Engineer: The target is bacterial holo-[acyl-carrier-protein] synthase: MEIGVDCIPISRFKNIEKNKNLLKKIFTEKEMEYCLKRKPSKQHFAVRFAAKEAILKALYPLNIILPLNQIEILNQEKTGQPYVNIKNLPKKLNIKLSLSHAGNMAIAHALIYK

The starting binder is a nanobody, numbered sequentially rather than by an antibody scheme: QVQLVESGGGLVQPGGSLRLSCAASRSISNAYYVGWYRQAPGKERESVASHVLLEGPKYADSVKGRFTISRDNAKNTVYLQMNSLKPEDTAVYYCTTRIGRAGPPSWGQGTQVTVSS

Co-folded model of the target and the binder:
């Protein structure tokens, strides 16, 4: 069982919409669609970035390193609950996420188990 | 793991230019940090130029206006263009990268730059 946590200031994302090349390096098309529909978009991008970083930290002990835009953070249509989609994960892994923000901080916690 | 191999070092006269290359064994286009450090004899390793995701390029004061970091994502290569070189730029130059903010860094073996009249 592996754990990862990350937090990042939301203000680092205040101008992210203006930099489409940066968005494509970090986020998938589905993530961009979700976040850009919401105003302001910055907190939604920030919490997804923190989620990807938390997952990456939890994957390091398993010797798994992935580009950020290959770790997709989506929401369940019914519940809004976040979940993770990773296409070419080399092992069968269960990943649970919890996301939150308060003030200028976004926080994410990832739990990875078989 | 990302393997990094630097090239492009050498001997150059003051005022000259060199372009350092750092070839990565896999894509670093999404890396949190890519950068160049240098270490002169008897000195500590120091940051020269870097590109931090979300923040863009940063340079040490001693090289601002003379050095430019860039990359070619198709070739998985990071460059350091060094212009108006001075004898004090003489050092071994190292390429480094981190995929995530807190992940372990990868380092190259270094390439020697010597600026001498």

Where do they meet?

Analyst: The target site spans helical residues, including R12, F13, K25, F49, E53, K57 and Y60, a strand around D6, and a loop around I65. All three CDRs of the binder reach it. Every structure and outcome here is computed, not measured. Each trial is compared with the incumbent, the best design so far.

Engineer: Rate L54->W with R101->N as positive, negative or null for predicted affinity.

Analyst: Strongly negative, most likely. In CDR2, L54 rests against the target's F13 and F49. In CDR3, R101 forms a salt bridge with target D6, hydrogen-bonds to C7 and E53, and lies against I8 and F49. The variant has no reliable pose. Tryptophan may be too bulky and asparagine lacks arginine's reach and charge, but their effects can't be separated.

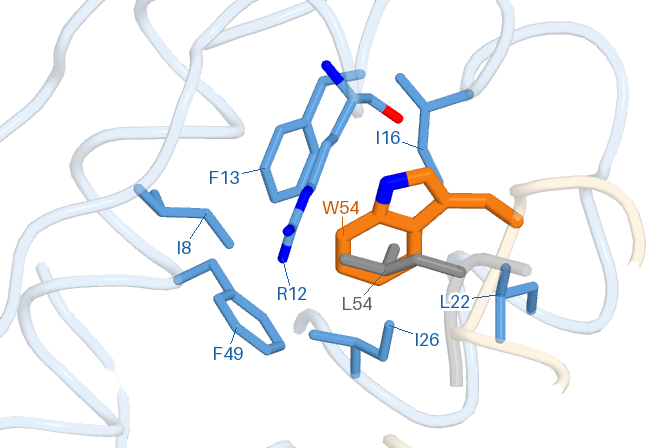
L54->W near target F13 and F49, with the old side chain gray, the new one orange and target residues blue. Each close-up shows one of several predicted models, with close polar atoms joined by dashes; a bond that most other predictions lack is treated as absent in the text.

Engineer: How does G103->P change predicted binding?

Analyst: It erodes it. This CDR3 glycine only grazes target Y60, and with proline the placement becomes uncertain. Proline's ring may restrict the backbone in a way the loop can't accommodate.

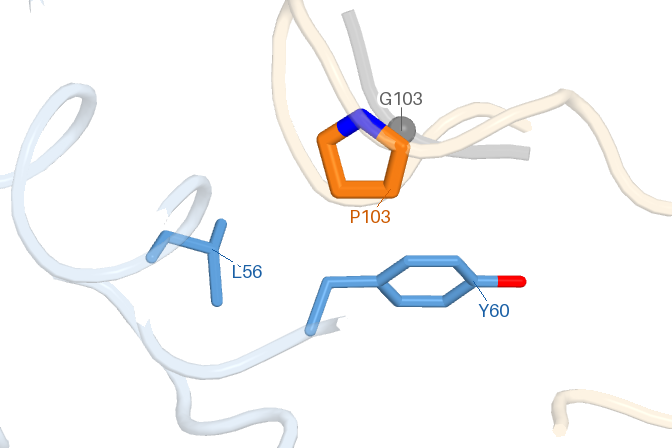
G103->P near target L56 and Y60.

Engineer: Is L53->G with L54->Y bad news for binding?

Analyst: Yes, very bad news in the prediction. These CDR2 leucines cover a hydrophobic patch of target F13, L22, I26 and F49. Glycine removes one side chain, tyrosine makes the other larger and more polar, and no dependable pose remains. Either could be responsible.

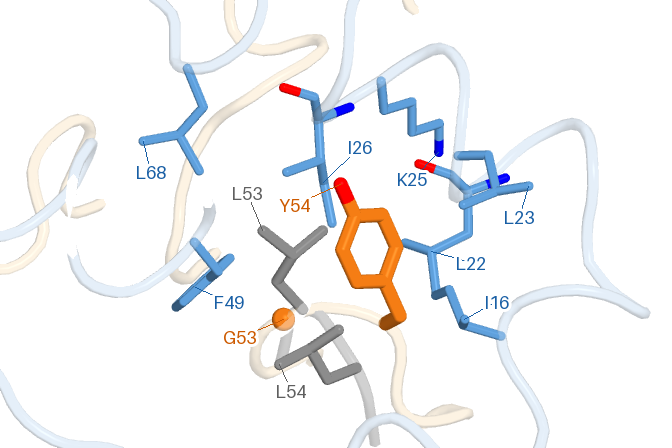
L53->G and L54->Y, laid onto the earlier pose, near target I26 and F49.

Engineer: True or false: S29->E with Y32->F strengthens binding.

Analyst: False; predicted binding gets weaker. In CDR1, S29 brushes target K25 and Y32 leans on target F49. Glutamate might seem a partner for lysine, and phenylalanine drops only a hydroxyl, yet the variant can't be placed with confidence. The contacts don't explain why.

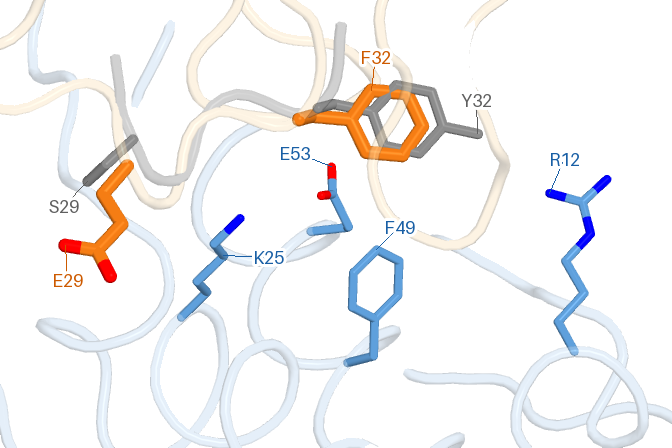
S29->E and Y32->F near target K25 and F49.

Engineer: How would you rate G100->N for affinity?

Analyst: Negative, most likely. The backbone of this CDR3 glycine hydrogen-bonds to target Y60, while the variant's pose is unreliable. The loop may need glycine's flexibility or small size here.

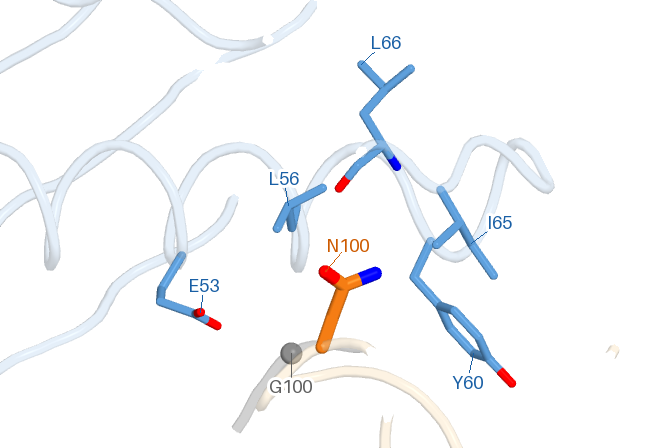
G100->N near target L56, Y60 and I65.

Engineer: What does G103->L do to binding?

Analyst: It boosts predicted binding. Where glycine hardly reaches target Y60, leucine settles against the ring, plausibly burying hydrophobic surface without proline's backbone restriction. The gain comes even though binder N30 loses contact with target P67 and N69. The incumbent now carries L103.

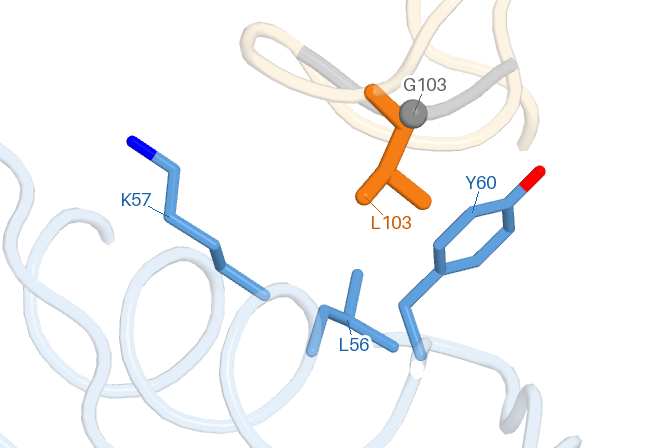
G103->L near target L56, K57 and Y60.

Engineer: Is G100->D with R101->S bad news?

Analyst: Yes, predicted binding falls steeply. G100 now skims target E53 and L56, and R101 still pairs with target D6. The variant has no trustworthy pose. Adding a negative charge while removing a positive one probably suits this acidic spot poorly.

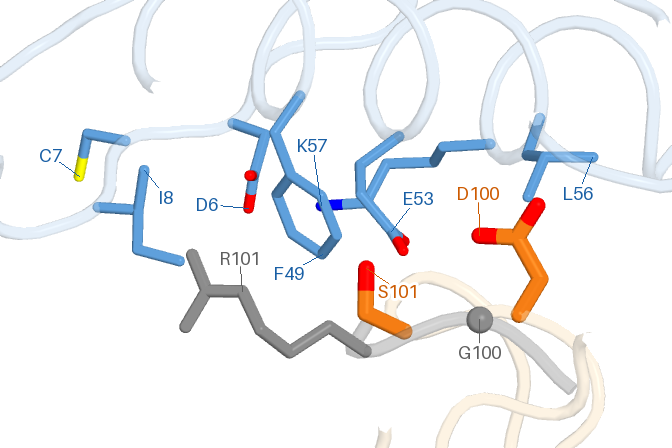
G100->D and R101->S, laid onto the earlier pose, near target D6 and E53.

Engineer: True or false: R101->G with L103->I improves binding.

Analyst: False; it is predicted to be far weaker, and the placement is uncertain. Glycine can't supply R101's salt bridge to target D6, while isoleucine reshapes the side chain against target Y60. This pair alone can't apportion the loss.

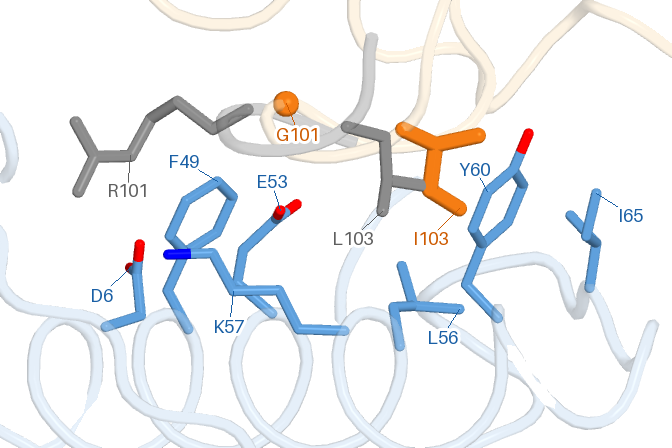
R101->G and L103->I near target D6, E53 and Y60.

Engineer: Then rate L103->I by itself.

Analyst: Null for affinity, most likely. Isoleucine keeps the contact with target Y60 and adds L56, so either hydrophobic shape seems to fit. That points to R101->G as the main cause of the previous loss. The incumbent keeps leucine.

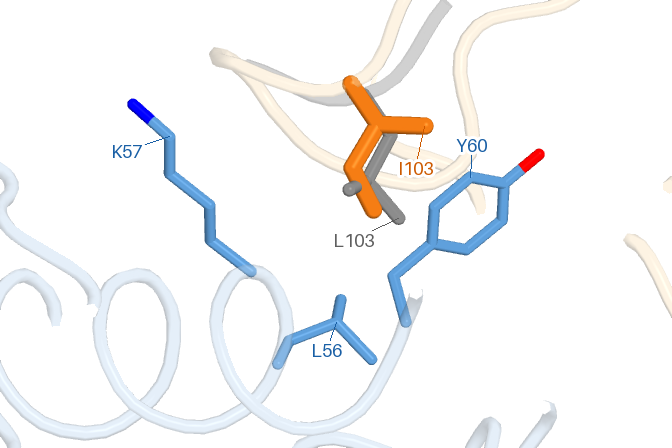
L103->I near target L56, K57 and Y60.

Engineer: How does N30->S affect binding?

Analyst: It improves the predicted binding. In CDR1, N30 lies against target K25, whereas serine nestles against target L68 and hydrogen-bonds to its backbone. A short polar side chain may fit that spot better. Elsewhere, binder R26 gains a hydrogen bond to target N63, and binder Y32 loses contact with target F49. S30 joins the incumbent.

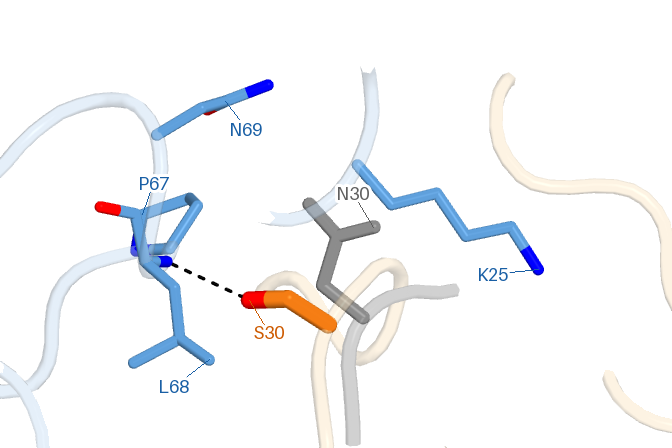
N30->S near target K25, P67, L68 and N69.

Engineer: Is S29->Y with A102->N bad news for binding?

Analyst: No, the prediction is good news. S29 scarcely reaches target K25 and P67, but tyrosine lies against K25, as aromatic rings often do along lysine's chain. In CDR3, A102 now only brushes target K57, while asparagine presses against it and hydrogen-bonds to target D6. Binder R26 and L53 also gain contact with target I65 and K25, respectively. Both mutations carry forward, and neither can claim the credit alone.

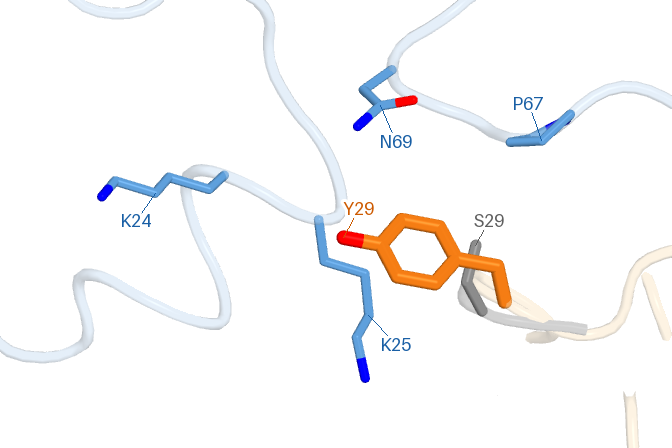
S29->Y near target K24, K25 and P67.

Engineer: True or false: E55->D strengthens binding.

Analyst: False; predicted binding is essentially unchanged. Both acids form a salt bridge from CDR2 to target R12, so the shorter reach seems sufficient. E55 stays.

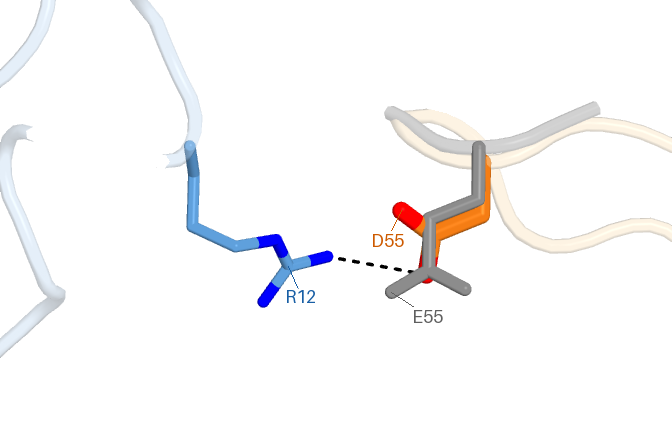
E55->D near target R12.

Engineer: Rate V52->L together with E55->D.

Analyst: Null, most likely. Neither valine nor leucine at this CDR2 position touches the target consistently, and aspartate preserves the salt bridge to target R12. Binder Y32 loses a hydrogen bond it has by now formed with R12, at no evident cost. Neither mutation is kept.

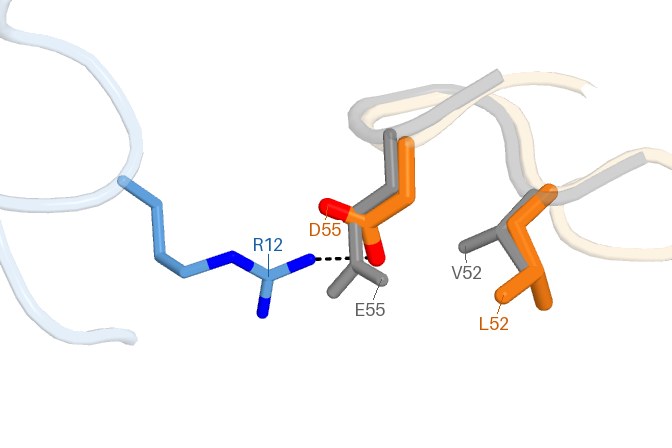
V52->L and E55->D near target R12.

Engineer: What do S30->L and L53->Y do to binding?

Analyst: They erode it severely in the prediction, leaving no credible pose. Leucine can't make S30's side-chain hydrogen bond to the target's L68 backbone. Tyrosine may crowd the place L53 fills among target L22, K25, I26 and F49. Either or both could be at fault.

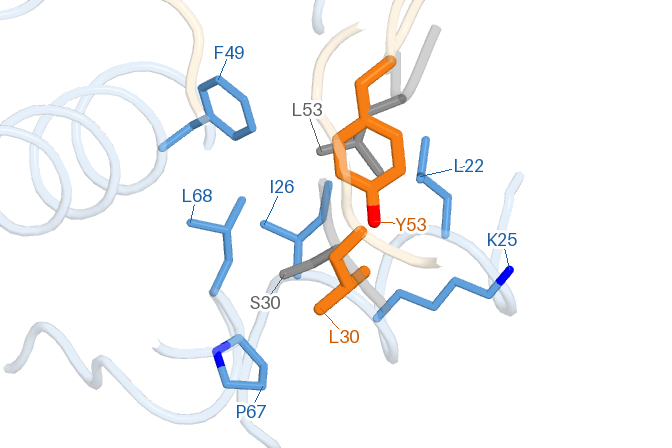
S30->L and L53->Y near target L22, I26, F49 and L68.

Engineer: Is V52->L alone bad news?

Analyst: No, it is predicted to be neither good nor bad. The position still makes no lasting target contact, which probably explains the tolerance. Binder R101 gains some packing against target D6, without a clear benefit. V52 remains.

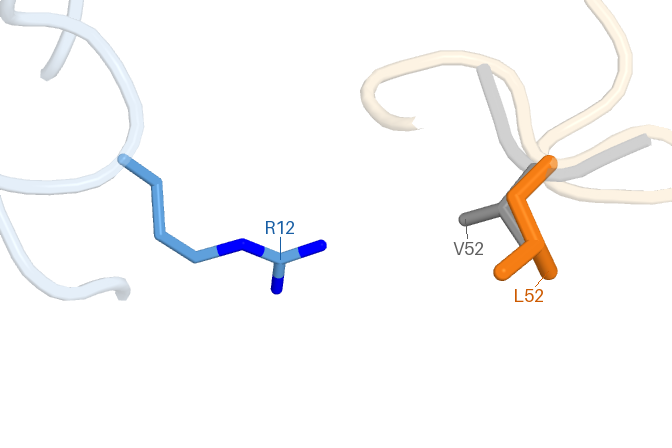
V52->L with target R12.

Engineer: True or false: R26->N with S30->R strengthens binding.

Analyst: False; modelled binding gets much weaker. In CDR1, R26 hydrogen-bonds to target N63 and lies along I65, and the shorter asparagine loses all of that. R30 trades serine's hold on target L68 for hydrogen bonds to the K25 backbone and N69, plus contact with P67. Binder L53 also loses target K25. The new contacts apparently don't make up for the old, though neither mutation is isolated.

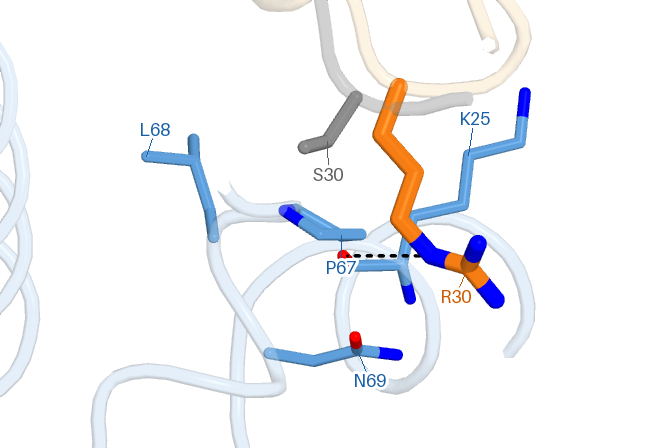
S30->R near target K25, P67, L68 and N69.

Engineer: Is V34->L positive, negative or null for affinity?

Analyst: Null, most likely. Neither residue at this CDR1 position engages the target steadily, and the conservative swap seems to leave the interface alone. The incumbent keeps valine.

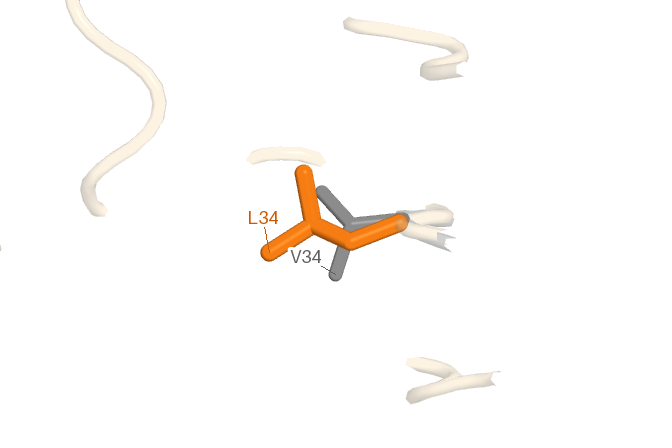
V34->L, with no target residue close enough to be drawn.

Engineer: How does R101->Y change binding?

Analyst: It weakens predicted binding. Tyrosine retains only the backbone hydrogen bond to target E53. The salt bridge with target D6, the bond to C7's backbone and the packing against I8, F49 and E53 all disappear. Arginine's long, charged side chain appears well worth its proximity to the like-charged target R12.

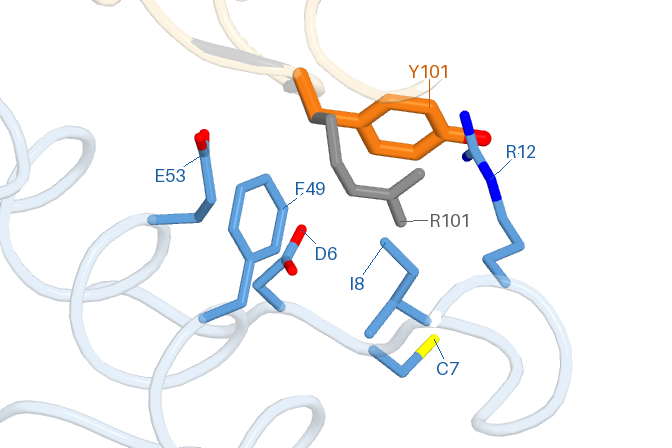
R101->Y near target D6, C7, I8, F49 and E53.

Engineer: Is L103->I bad news on the present incumbent?

Analyst: No, it is expected to be neither good nor bad. Leucine contacts target K57 and Y60, and isoleucine adds L56. Binder N102 gains hydrogen bonds to target V5 and K57, and binder S30 reaches target K25. Extra contacts need not improve a prediction, and L103 stays.

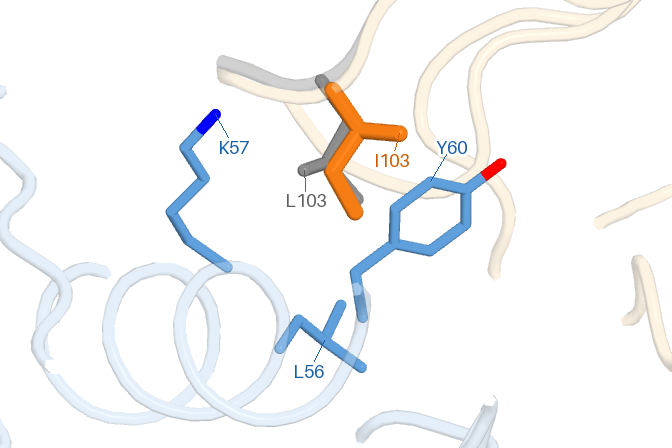
L103->I beside target L56, K57 and Y60.

Engineer: Which design comes out best overall?

Analyst: The one carrying S29->Y, N30->S, A102->N and G103->L. It has a confidently modelled interface and is predicted to bind far better than the start: QVQLVESGGGLVQPGGSLRLSCAASRSIYSAYYVGWYRQAPGKERESVASHVLLEGPKYADSVKGRFTISRDNAKNTVYLQMNSLKPEDTAVYYCTTRIGRNLPPSWGQGTQVTVSS

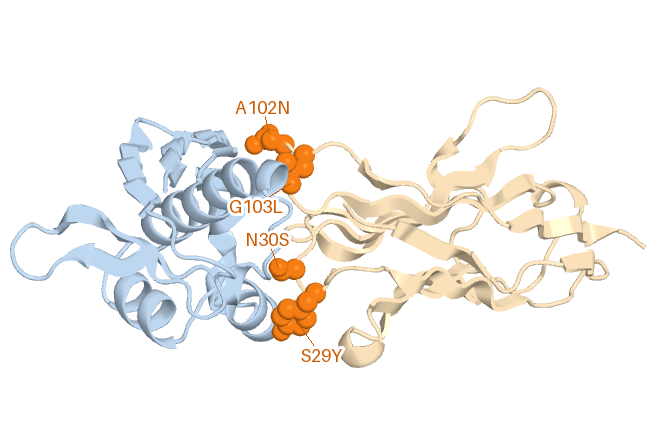
The final complex, with the target pale blue, the binder pale orange and side chains that differ from the start as orange spheres.

Engineer: What does this target want from a binder?

Analyst: In CDR3, the predictions favor arginine at 101 reaching target D6, glycine at 100, and leucine or isoleucine at 103 against target Y60. In CDR1, they favor small, polar serine at 30 by the target's L68 backbone. Tyrosine at 29 against target K25 and asparagine at 102 by target D6 and K57 help as a pair. Either acid serves at 55, facing target R12.

The predictions also favor keeping L53 and L54 on the hydrophobic patch around target F49, R26 by target N63 and I65, and Y32 by target R12 and F49, though these are only changed in paired mutations. Leucine at 34 or 52 gains nothing. Avoid replacing R101 or G100 and putting proline at 103, and be wary of large side chains at 30 or aromatics at 53 and 54.